Interviewer: The target is a PI3K/PI4K catalytic domain-containing protein from Chloroflexota.

Its sequence: MSVEQKSENVIDPPGLIAKQILESAEIISGGQLLLGSNSTFLVNLDADDGKIMRAIYKPKIGEKPLHDYPTQTLYRREYATYLMSRFLGWPNIPITVVREGPLGVGTLQSFINFDPNKNYFTLREKRLEELVVVALFDLVVNNGDRKGGHFLEDITGKIWSIDHGLTFHKDFKLRTVMFEYCGSSFPKELIDDIKNLAIQLESKDTQHKILADQISDVEIDALISRLLFIIENPEHPVLDPYIDVPWPLV

The starting nanobody, numbered sequentially along its chain: QVQLAESGGGLVQAGGSLRLSCAASGRISDFWVMGWFRQAPGKERDFVAGILQSDGKTYYADSVKGRFTITRDNYKNTLYLQMDSLKPEDTAVYYCKGIGDFENLGIKGGVWGQGTLVTVSS

Predicted structure:
């Protein structure tokens, strides 16, 4: 069997090319990646000339209903969260699109070759300063489920943030394992990025219009209010370790 | 390359039932996923139902949940769609699709059938 030949046929193209392949390429094979409460699949995309690009497919119809969120919206929230990372320039989130797949509409996200022995709890030991962008980002998007396994380190040492389905609730929902940042001030340059985004969203610019396709007007208003609050209070909130933590932790 | 052929379409009155079949020219156990899609006149093709070959888990669009049942017969290499309590809005050309498992090199790309017309009269 030519396992090495199959690995050599797997490509990791530059961002624009990767986005084009994610949006339009044929899904030519796939299978179950991990068992869990939501349907999550690894798929191969036809990148032409015998090359493939790997991606994670999460269909809308595979979402588990949650009482706090409208049904079958988590894929839109995942995509909106990716868009926010592009608007701010941080954190690293794998390229994500919404498209049709073999089980209907869902998200398709670039597959990251990652070290399975790394998660937040191992990364924080030496890379805590790098992870502050994720802690602030979770506050911005109101992430209700920041588990230790929602961090990937790829083969180059780059850290990726993943699994952002529980986001953009109008009411405060932050639940995180990242307690090291509680009470700490955020770097000024990150707050400056938030200021710039708030200006763009309040002016009803292109970024506002793009988000309005994914989340409700009420949720966008709440997002703007969160940005303004963070600008005025540029420190991580103090959290209750019995309430504001996800379960399970990893 | 495995080929898929749908049959069982036709005219039925609202409230009625039909069973669609999708016969494969090869082993359907070699697919990762098989499913049914439908295309109403002037509409885009929509997902109806799917089945994972590894464990038989099924998925249904909200519009058909509770009325349609997807099943498979790996010995006959046939996928089925039992359609009960049919409504005029179910009128469409129904397509069968299969996508190979990434560990199975015998099936490459998505495979579509030619379609079978279902018309539901009021």
């Amino acid at each position: 069997m030519s396992v090495e030949q199959k690995s050599e046929n797997v490509i990791d193209p530059p961002g624009l090319i990767a986005k084009q392949i994610l949006e339009s390429a044929e899904i030519i094979s796939g299978g179950q990646l991990l068992l869990g409460s939501n349907s999550t699949f690894l798929v191969n995309l036809d990148a032409d000339d015998g090359k493939i690009m790997r991606a994670i497919y999460k269909p809308k119809i595979g979402e588990k209903p949650l009482h706090d969120y409208p049904t079958q919206t988590l894929y839109r929230r995942e995509y909106a969260t990716y868009l926010m990372s592009r608007f701010l320039g941080w954190p690293n989130i794998p390229i994500t699109v919404v498209r049709e797949g073999p089980l209907g509409v869902g998200t398709l996200q670039s597959f990251i070759n990652f070290d399975p022995n790394k998660n937040y709890f191992t990364l924080r030991e030496k890379r805590l300063e790098e992870l502050v962008v994720v802690a602030l980002f979770d506050l911005v998007v109101n992430n209700g489920d920041r588990k230790g396994g929602h961090f990937l380190e790829d083969i180059t040492g780059k850290i990726w943030s993943i699994d952002h389905g529980l986001t953009f609730h109008k009411d405060f929902k932050l639940r995180t394992v990242m307690f090291e940042y509680c009470g700490s001030s955020f770097p000024k340059e990150l707050i400056d990025d938030i200021k710039n985004l708030a200006i763009q969203l309040e002016s009803k610019d292109t970024q506002h219009k793009i988000l309005a396709d994914q989340i409700s007007d009420v949720e966008i208003d709440a997002l703007i209010s969160r940005l303004l609050f963070i600008i005025e209070n540029p420190e991580h909130p103090v959290l209750d370790p019995y309430i504001d933590v996800p379960w399970p932790l990893v | 390359q495995v080929q898929l052929a749908e049959s069982g379409g036709g005219l039925v009155q609202a409230g009625g039932s039909l069973r669609l079949s999708c016969a494969a020219s090869g082993r359907i156990s070699d697919f990762w996923v098989m499913g049914w899609f439908r295309q109403a006149p002037g509409k885009e093709r929509d997902f109806v139902a799917g089945i994972l070959q590894s464990d038989g888990k099924t998925y249904y669009a909200d519009s058909v949940k509770g009325r349609f049942t997807i099943t498979r017969d790996n010995y006959k290499n046939t996928l089925y769609l039992q359609m009960d309590s049919l409504k005029p809005e179910d009128t469409a050309v129904y397509y069968c699709k299969g996508i190979g498992d990434f560990e199975n090199l015998g099936i490459k790309g998505g495979v579509w059938g030619q379609g079978t017309l279902v018309t539901v009269s009021s």

Designer: All structures here are computed, and every effect on binding is a judgment drawn from a modelled interface, not a measurement.

Interviewer: What happens with K57N in the binder's CDR2, together with G110K in CDR3?

Designer: Predicted affinity decreases. K57 only grazes target S39, and asparagine finds no steady partner. Lysine at 110 rests against target E26, but the backbone hydrogen bond that glycine makes to that residue is gone. That loss may matter, though the two substitutions cannot be separated. The starting design remains the template.

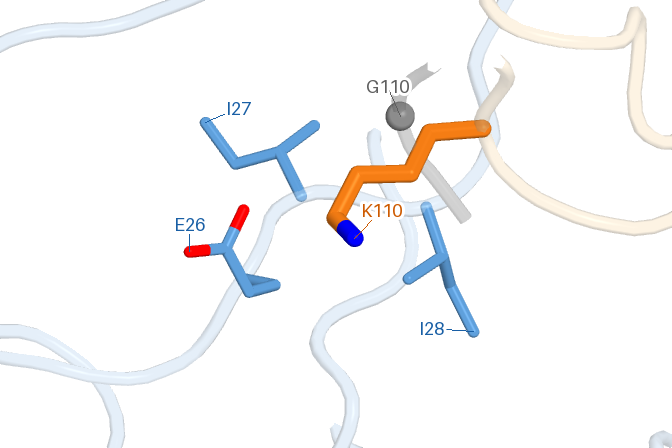
G110K near target E26, I27 and I28, with the old side chain gray, the new one orange and target residues blue. In every panel, a dashed line is a polar contact in that particular model; the text goes by what most predictions agree on, which may be fewer bonds.

Interviewer: How about L52Y, in CDR2?

Designer: It is predicted to bind much more weakly. The leucine lies against F41 on a target strand, and with tyrosine the complex cannot be modelled reliably. A longer, rigid ring may not fit where the leucine does.

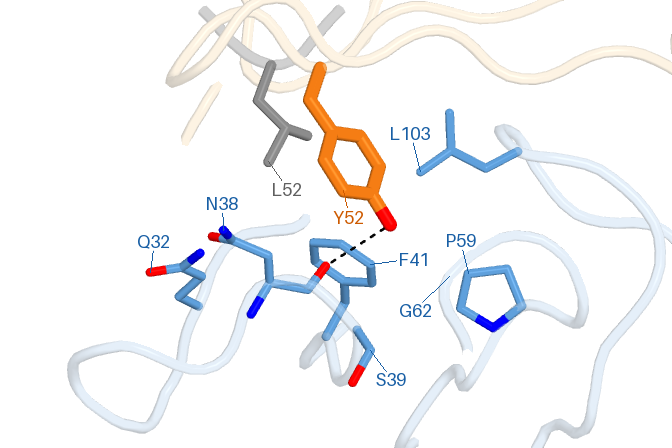
L52Y with target Q32, S39, F41 and L103.

Interviewer: And W32H in CDR1, paired with Y59M in CDR2?

Designer: The pair is predicted to be severely damaging, leaving no trustworthy placement of the binder. In the template, W32 covers target S29, G30, G31, F41, V43 and P102. Target glycines have no side chains, so they suit a broad, flat ring. Y59 hydrogen-bonds to target S39 and leans on I61, G62 and L103. Histidine is smaller than tryptophan and methionine lacks tyrosine's ring and hydroxyl, so either could be responsible.

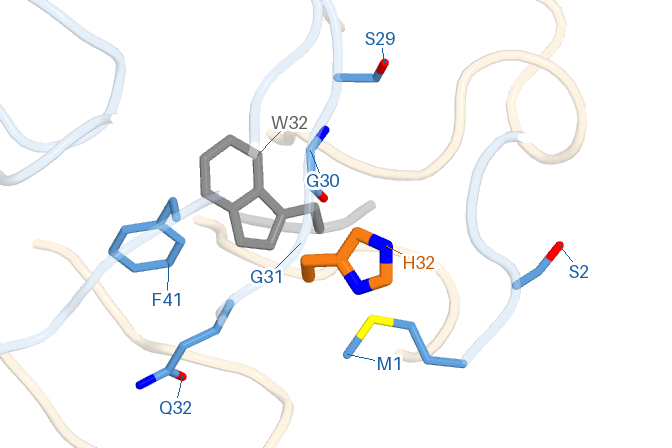
W32H beside target S29, G30, G31 and F41.

Interviewer: What does G110A do?

Designer: It makes a better predicted binder and becomes the template. Alanine keeps the backbone hydrogen bond to target E26 and adds no contact of its own. Its methyl group may restrict a flexible stretch of CDR3 while leaving that bond intact.

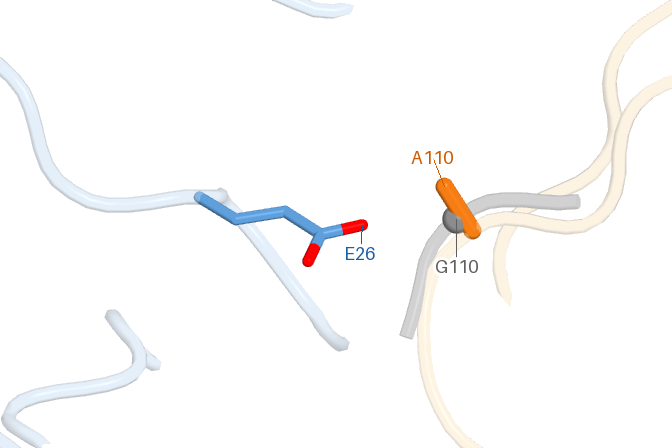
G110A next to target E26.

Interviewer: Suppose that template takes L52R and A110P.

Designer: Predicted affinity is lower. Arginine still touches target F41 and adds a hydrogen bond to the backbone of N38. Proline, which has no backbone NH, sits against target E26 and I28 without alanine's hydrogen bond. Binder Y59 also loses its bond to target S39 and its contact with G62. The new bond apparently does not repay these losses, and both substitutions are dropped.

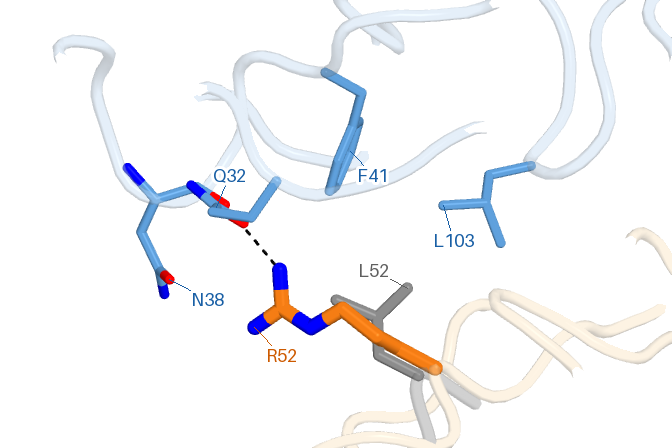
L52R among target Q32, N38, F41 and L103.

Interviewer: What about an acid there, L52D?

Designer: That is a far poorer predicted binder. Aspartate only brushes target Q32 and F41, and binder V33 comes away from target P102. A short, charged side chain is probably a bad substitute for leucine against a phenyl ring.

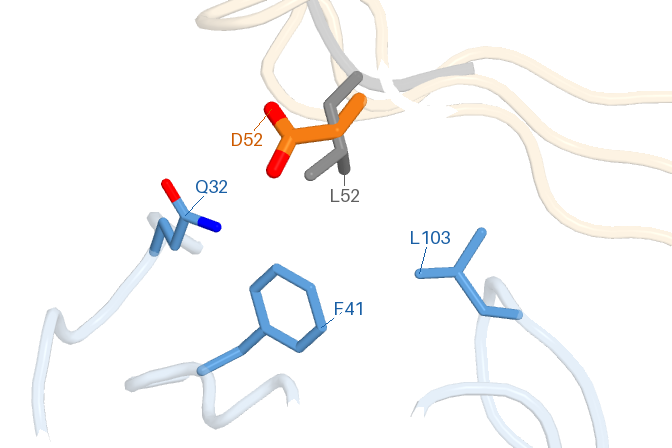
L52D with target Q32, F41 and L103.

Interviewer: How do G50Y and Y59R, both in CDR2, fare together?

Designer: Predicted affinity decreases sharply. G50 hardly reaches target L103, whereas tyrosine presses on P102. Arginine forms a salt bridge with target E100 and touches L103 and G104, giving up Y59's contacts with S39, I61 and G62. The binder's framework suffers too: F37 and F47 lose target P102, and F47 also loses L103. The binder seems to sit differently on this loop, and the salt bridge does not rescue it.

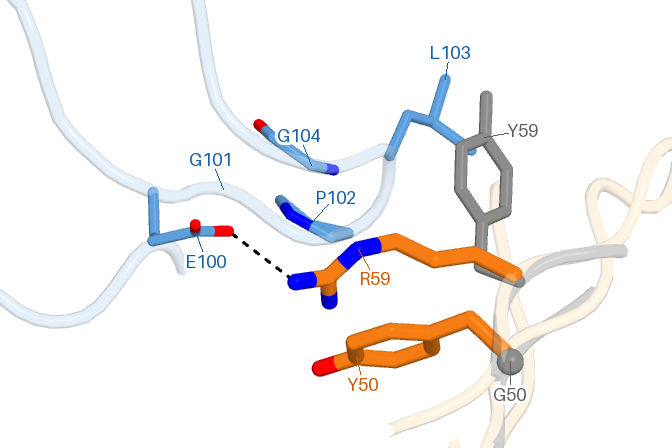
Y59R and G50Y near target E100, P102, L103 and G104, with the old binder laid onto the new pose.

Interviewer: And E103S in the binder's CDR3?

Designer: It is predicted to be tolerated, with no real gain. Neither glutamate nor serine keeps steady contact with the target, which fits the indifference. The template is unchanged.

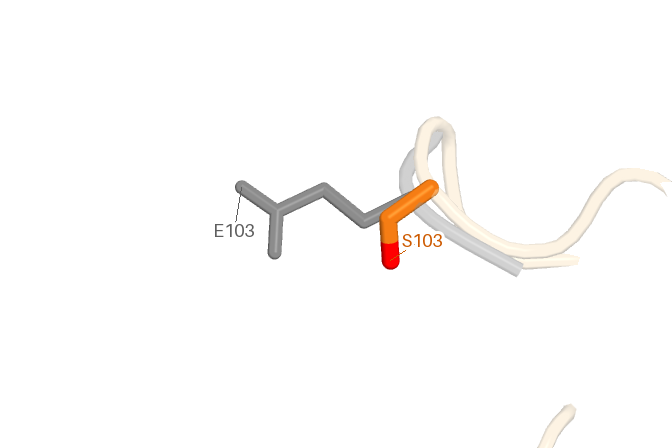
E103S, with no target residue close enough to be drawn.

Interviewer: What comes of W32Q with G100Y?

Designer: The variant is predicted to bind far more weakly, and its position on the target is uncertain. Glutamine removes the broad ring from the target's S29 to G31 stretch. Tyrosine adds bulk in CDR3, where G100 makes a backbone-to-backbone hydrogen bond with target G30. Both act on the same strand, so either might unseat the binder.

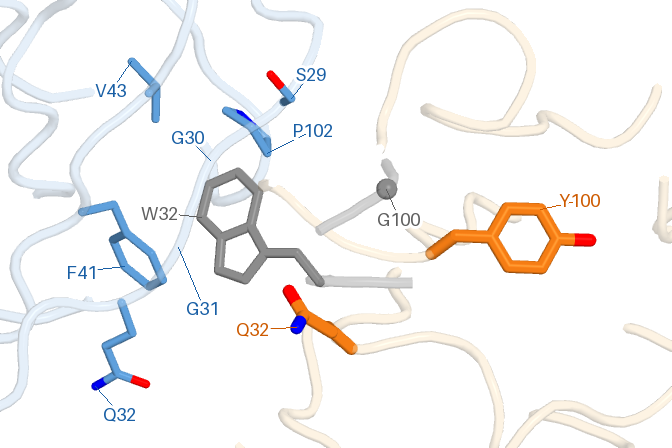
W32Q and G100Y with target S29, G30, G31, F41 and P102.

Interviewer: What is the effect of I99V, in CDR3?

Designer: Predicted affinity increases, so valine goes into the template. It touches target I28, S29 and P102, just as isoleucine does in the preceding template, and the contacts therefore do not explain the gain. The shorter branched side chain may simply fit more comfortably.

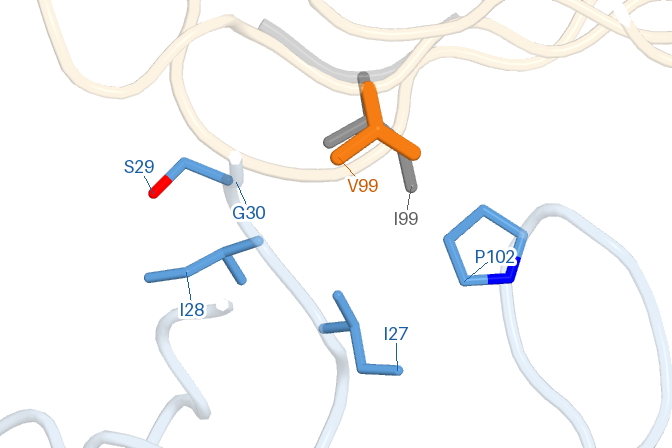
I99V against target I28, S29 and P102.

Interviewer: And a larger aromatic residue, Y59W?

Designer: It is predicted to bind more weakly. Tryptophan keeps contact with target I61 and L103 and hydrogen-bonds to the I61 backbone, but it loses G62 and both the packing and the hydrogen bond at S39. Tyrosine stays, perhaps because it alone of the two links S39 with the helical turn at I61 and G62.

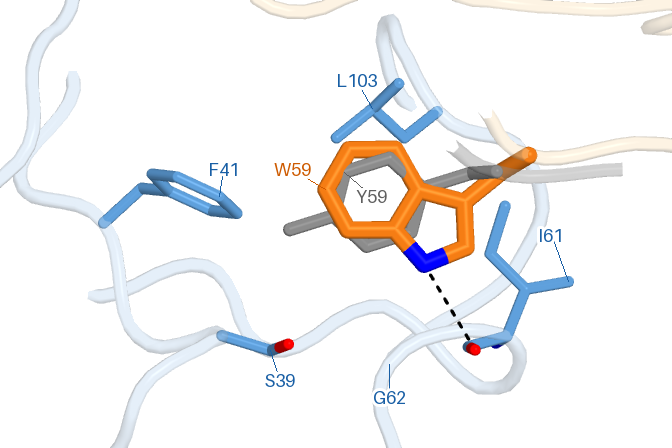
Y59W with target S39, I61, G62 and L103.

Interviewer: How does W32T combine with G50Y?

Designer: The combination is predicted to be very damaging, and no dependable complex emerges. Threonine is too small to cover what W32 covers, while tyrosine puts a ring where glycine just skims target L103. Every variant so far that replaces W32 fares badly, but each carries another substitution, so its importance remains an inference.

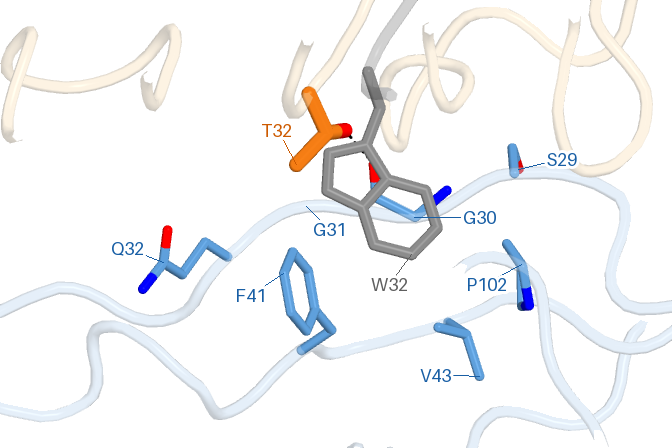
W32T facing target S29, G30, G31, F41 and V43.

Interviewer: What about G100P and E103N in CDR3?

Designer: This variant is predicted to bind more tightly and becomes the template. Proline retains the backbone hydrogen bond with target G30, presumably through its carbonyl, and adds packing against I28 and S29, although binder V99 lets go of I28. Binder residue 103 still has no steady partner. Proline's added contact and rigidity are a plausible cause, but it is not tested alone.

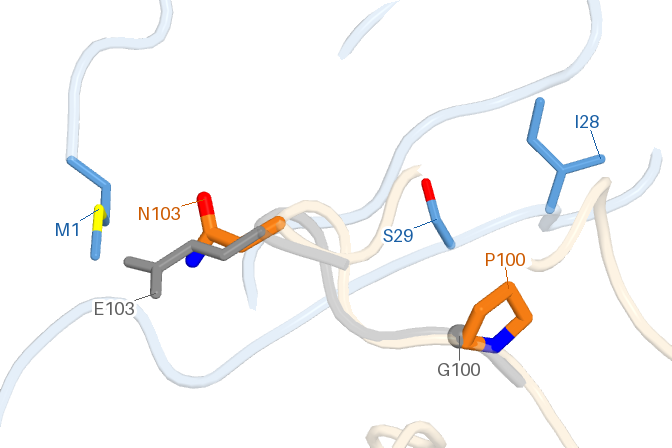
G100P and E103N, with target I28 and S29.

Interviewer: And D101N with L105P, in the same loop?

Designer: The pair is predicted to be advantageous, and both are carried forward. Residue 101 only grazes target S29 and G30 before and after, and residue 105 makes no lasting contact either way. Binder F102, however, gains packing on target S29. The benefit may be indirect, through the loop's shape or the removal of a negative charge.

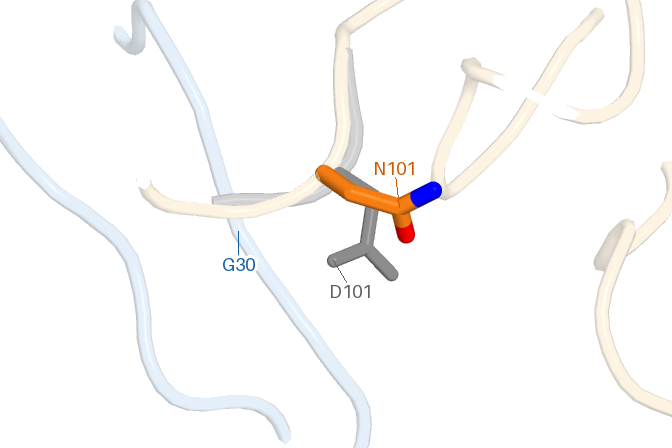
D101N near target G30.

Interviewer: What does G50L do by itself?

Designer: Predicted affinity is much lower, despite new contacts. Leucine packs against target L103, which glycine scarcely meets. Binder W32 reaches target Y57, binder L52 reaches target L103, and binder S54 hydrogen-bonds to target Q32. But binder V33 loses target P102 and L103, and binder F37 loses P102. I infer that glycine leaves room for this target loop, and a bulky side chain displaces it.

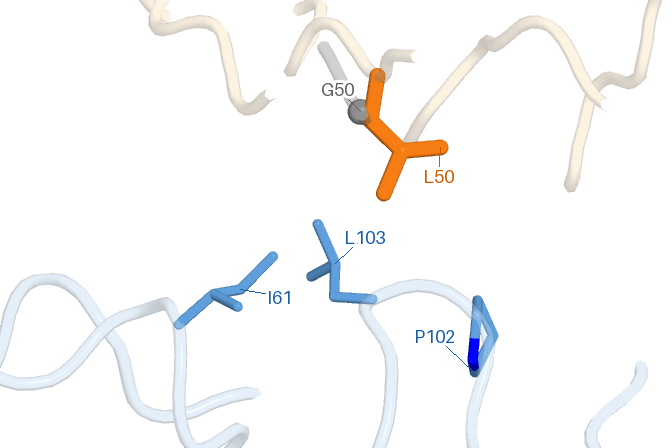
G50L with target I61, P102 and L103.

Interviewer: And G50F alongside V33S in CDR1?

Designer: It is a much poorer predicted binder, with no credible docked arrangement. Serine removes valine's nonpolar surface from target P102 and L103, while phenylalanine fills the space glycine leaves beside L103. That fits the crowding idea, although V33S could contribute too.

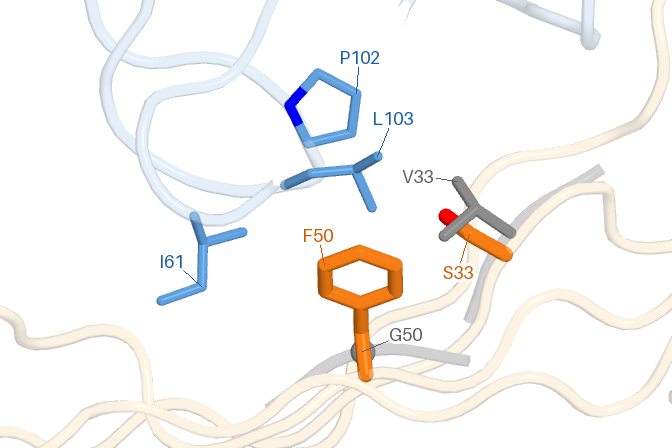
G50F and V33S near target I61, P102 and L103.

Interviewer: What happens with P100M and A110P?

Designer: Predicted affinity is about the same, so the template stays. Methionine keeps the backbone bond with target G30 but loses proline's packing on I28 and S29, and binder F102 also loses S29. Proline at 110 trades the hydrogen bond to target E26 for packing on E26 and I28. The changes may offset each other, or each may matter little.

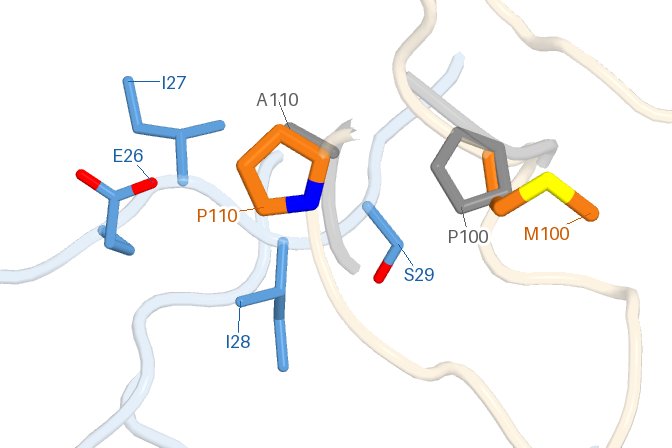
P100M and A110P beside target E26, I28 and S29.

Interviewer: Which design comes out best overall?

Designer: The one carrying I99V, G100P, D101N, E103N, L105P and G110A, all in CDR3. It is predicted to bind far more tightly than the starting design, and its interface is modelled with confidence.

Its sequence: QVQLAESGGGLVQAGGSLRLSCAASGRISDFWVMGWFRQAPGKERDFVAGILQSDGKTYYADSVKGRFTITRDNYKNTLYLQMDSLKPEDTAVYYCKGVPNFNNPGIKGAVWGQGTLVTVSS

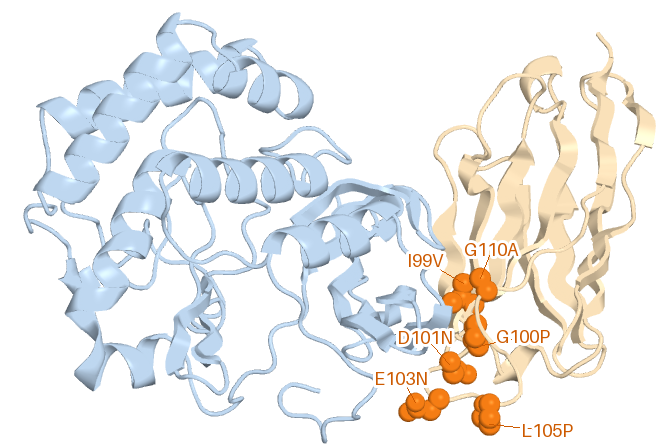
The whole final complex, with the target pale blue, the binder pale orange and side chains that differ from the start as orange spheres.

Interviewer: What does this target want from a binder?

Designer: The predictions favor aromatic cover over the target's S29 to G31 strand and its neighbor, F41 to N44, supplied by binder W32 and F102, with leucine at 52 against F41. The target's P102 to G104 loop is held by the binder's nonpolar V33, F37, F47 and V99, with glycine at 50 apparently making room. Tyrosine at 59 spans target S39, I61, G62 and L103, and binder K57 also hydrogen-bonds to S39 in the final model.

In CDR3, the predictions favor compact residues, V99, P100 and A110, in a loop whose backbone hydrogen-bonds to target G30 and E26, though the E26 bond can be lost without a net cost in one combination. They disfavor bulk at 50, tyrosine or aspartate at 52, tryptophan at 59 and, less certainly, smaller residues at 32. A new salt bridge or hydrogen bond brings no predicted benefit in these variants when existing packing is lost along with it.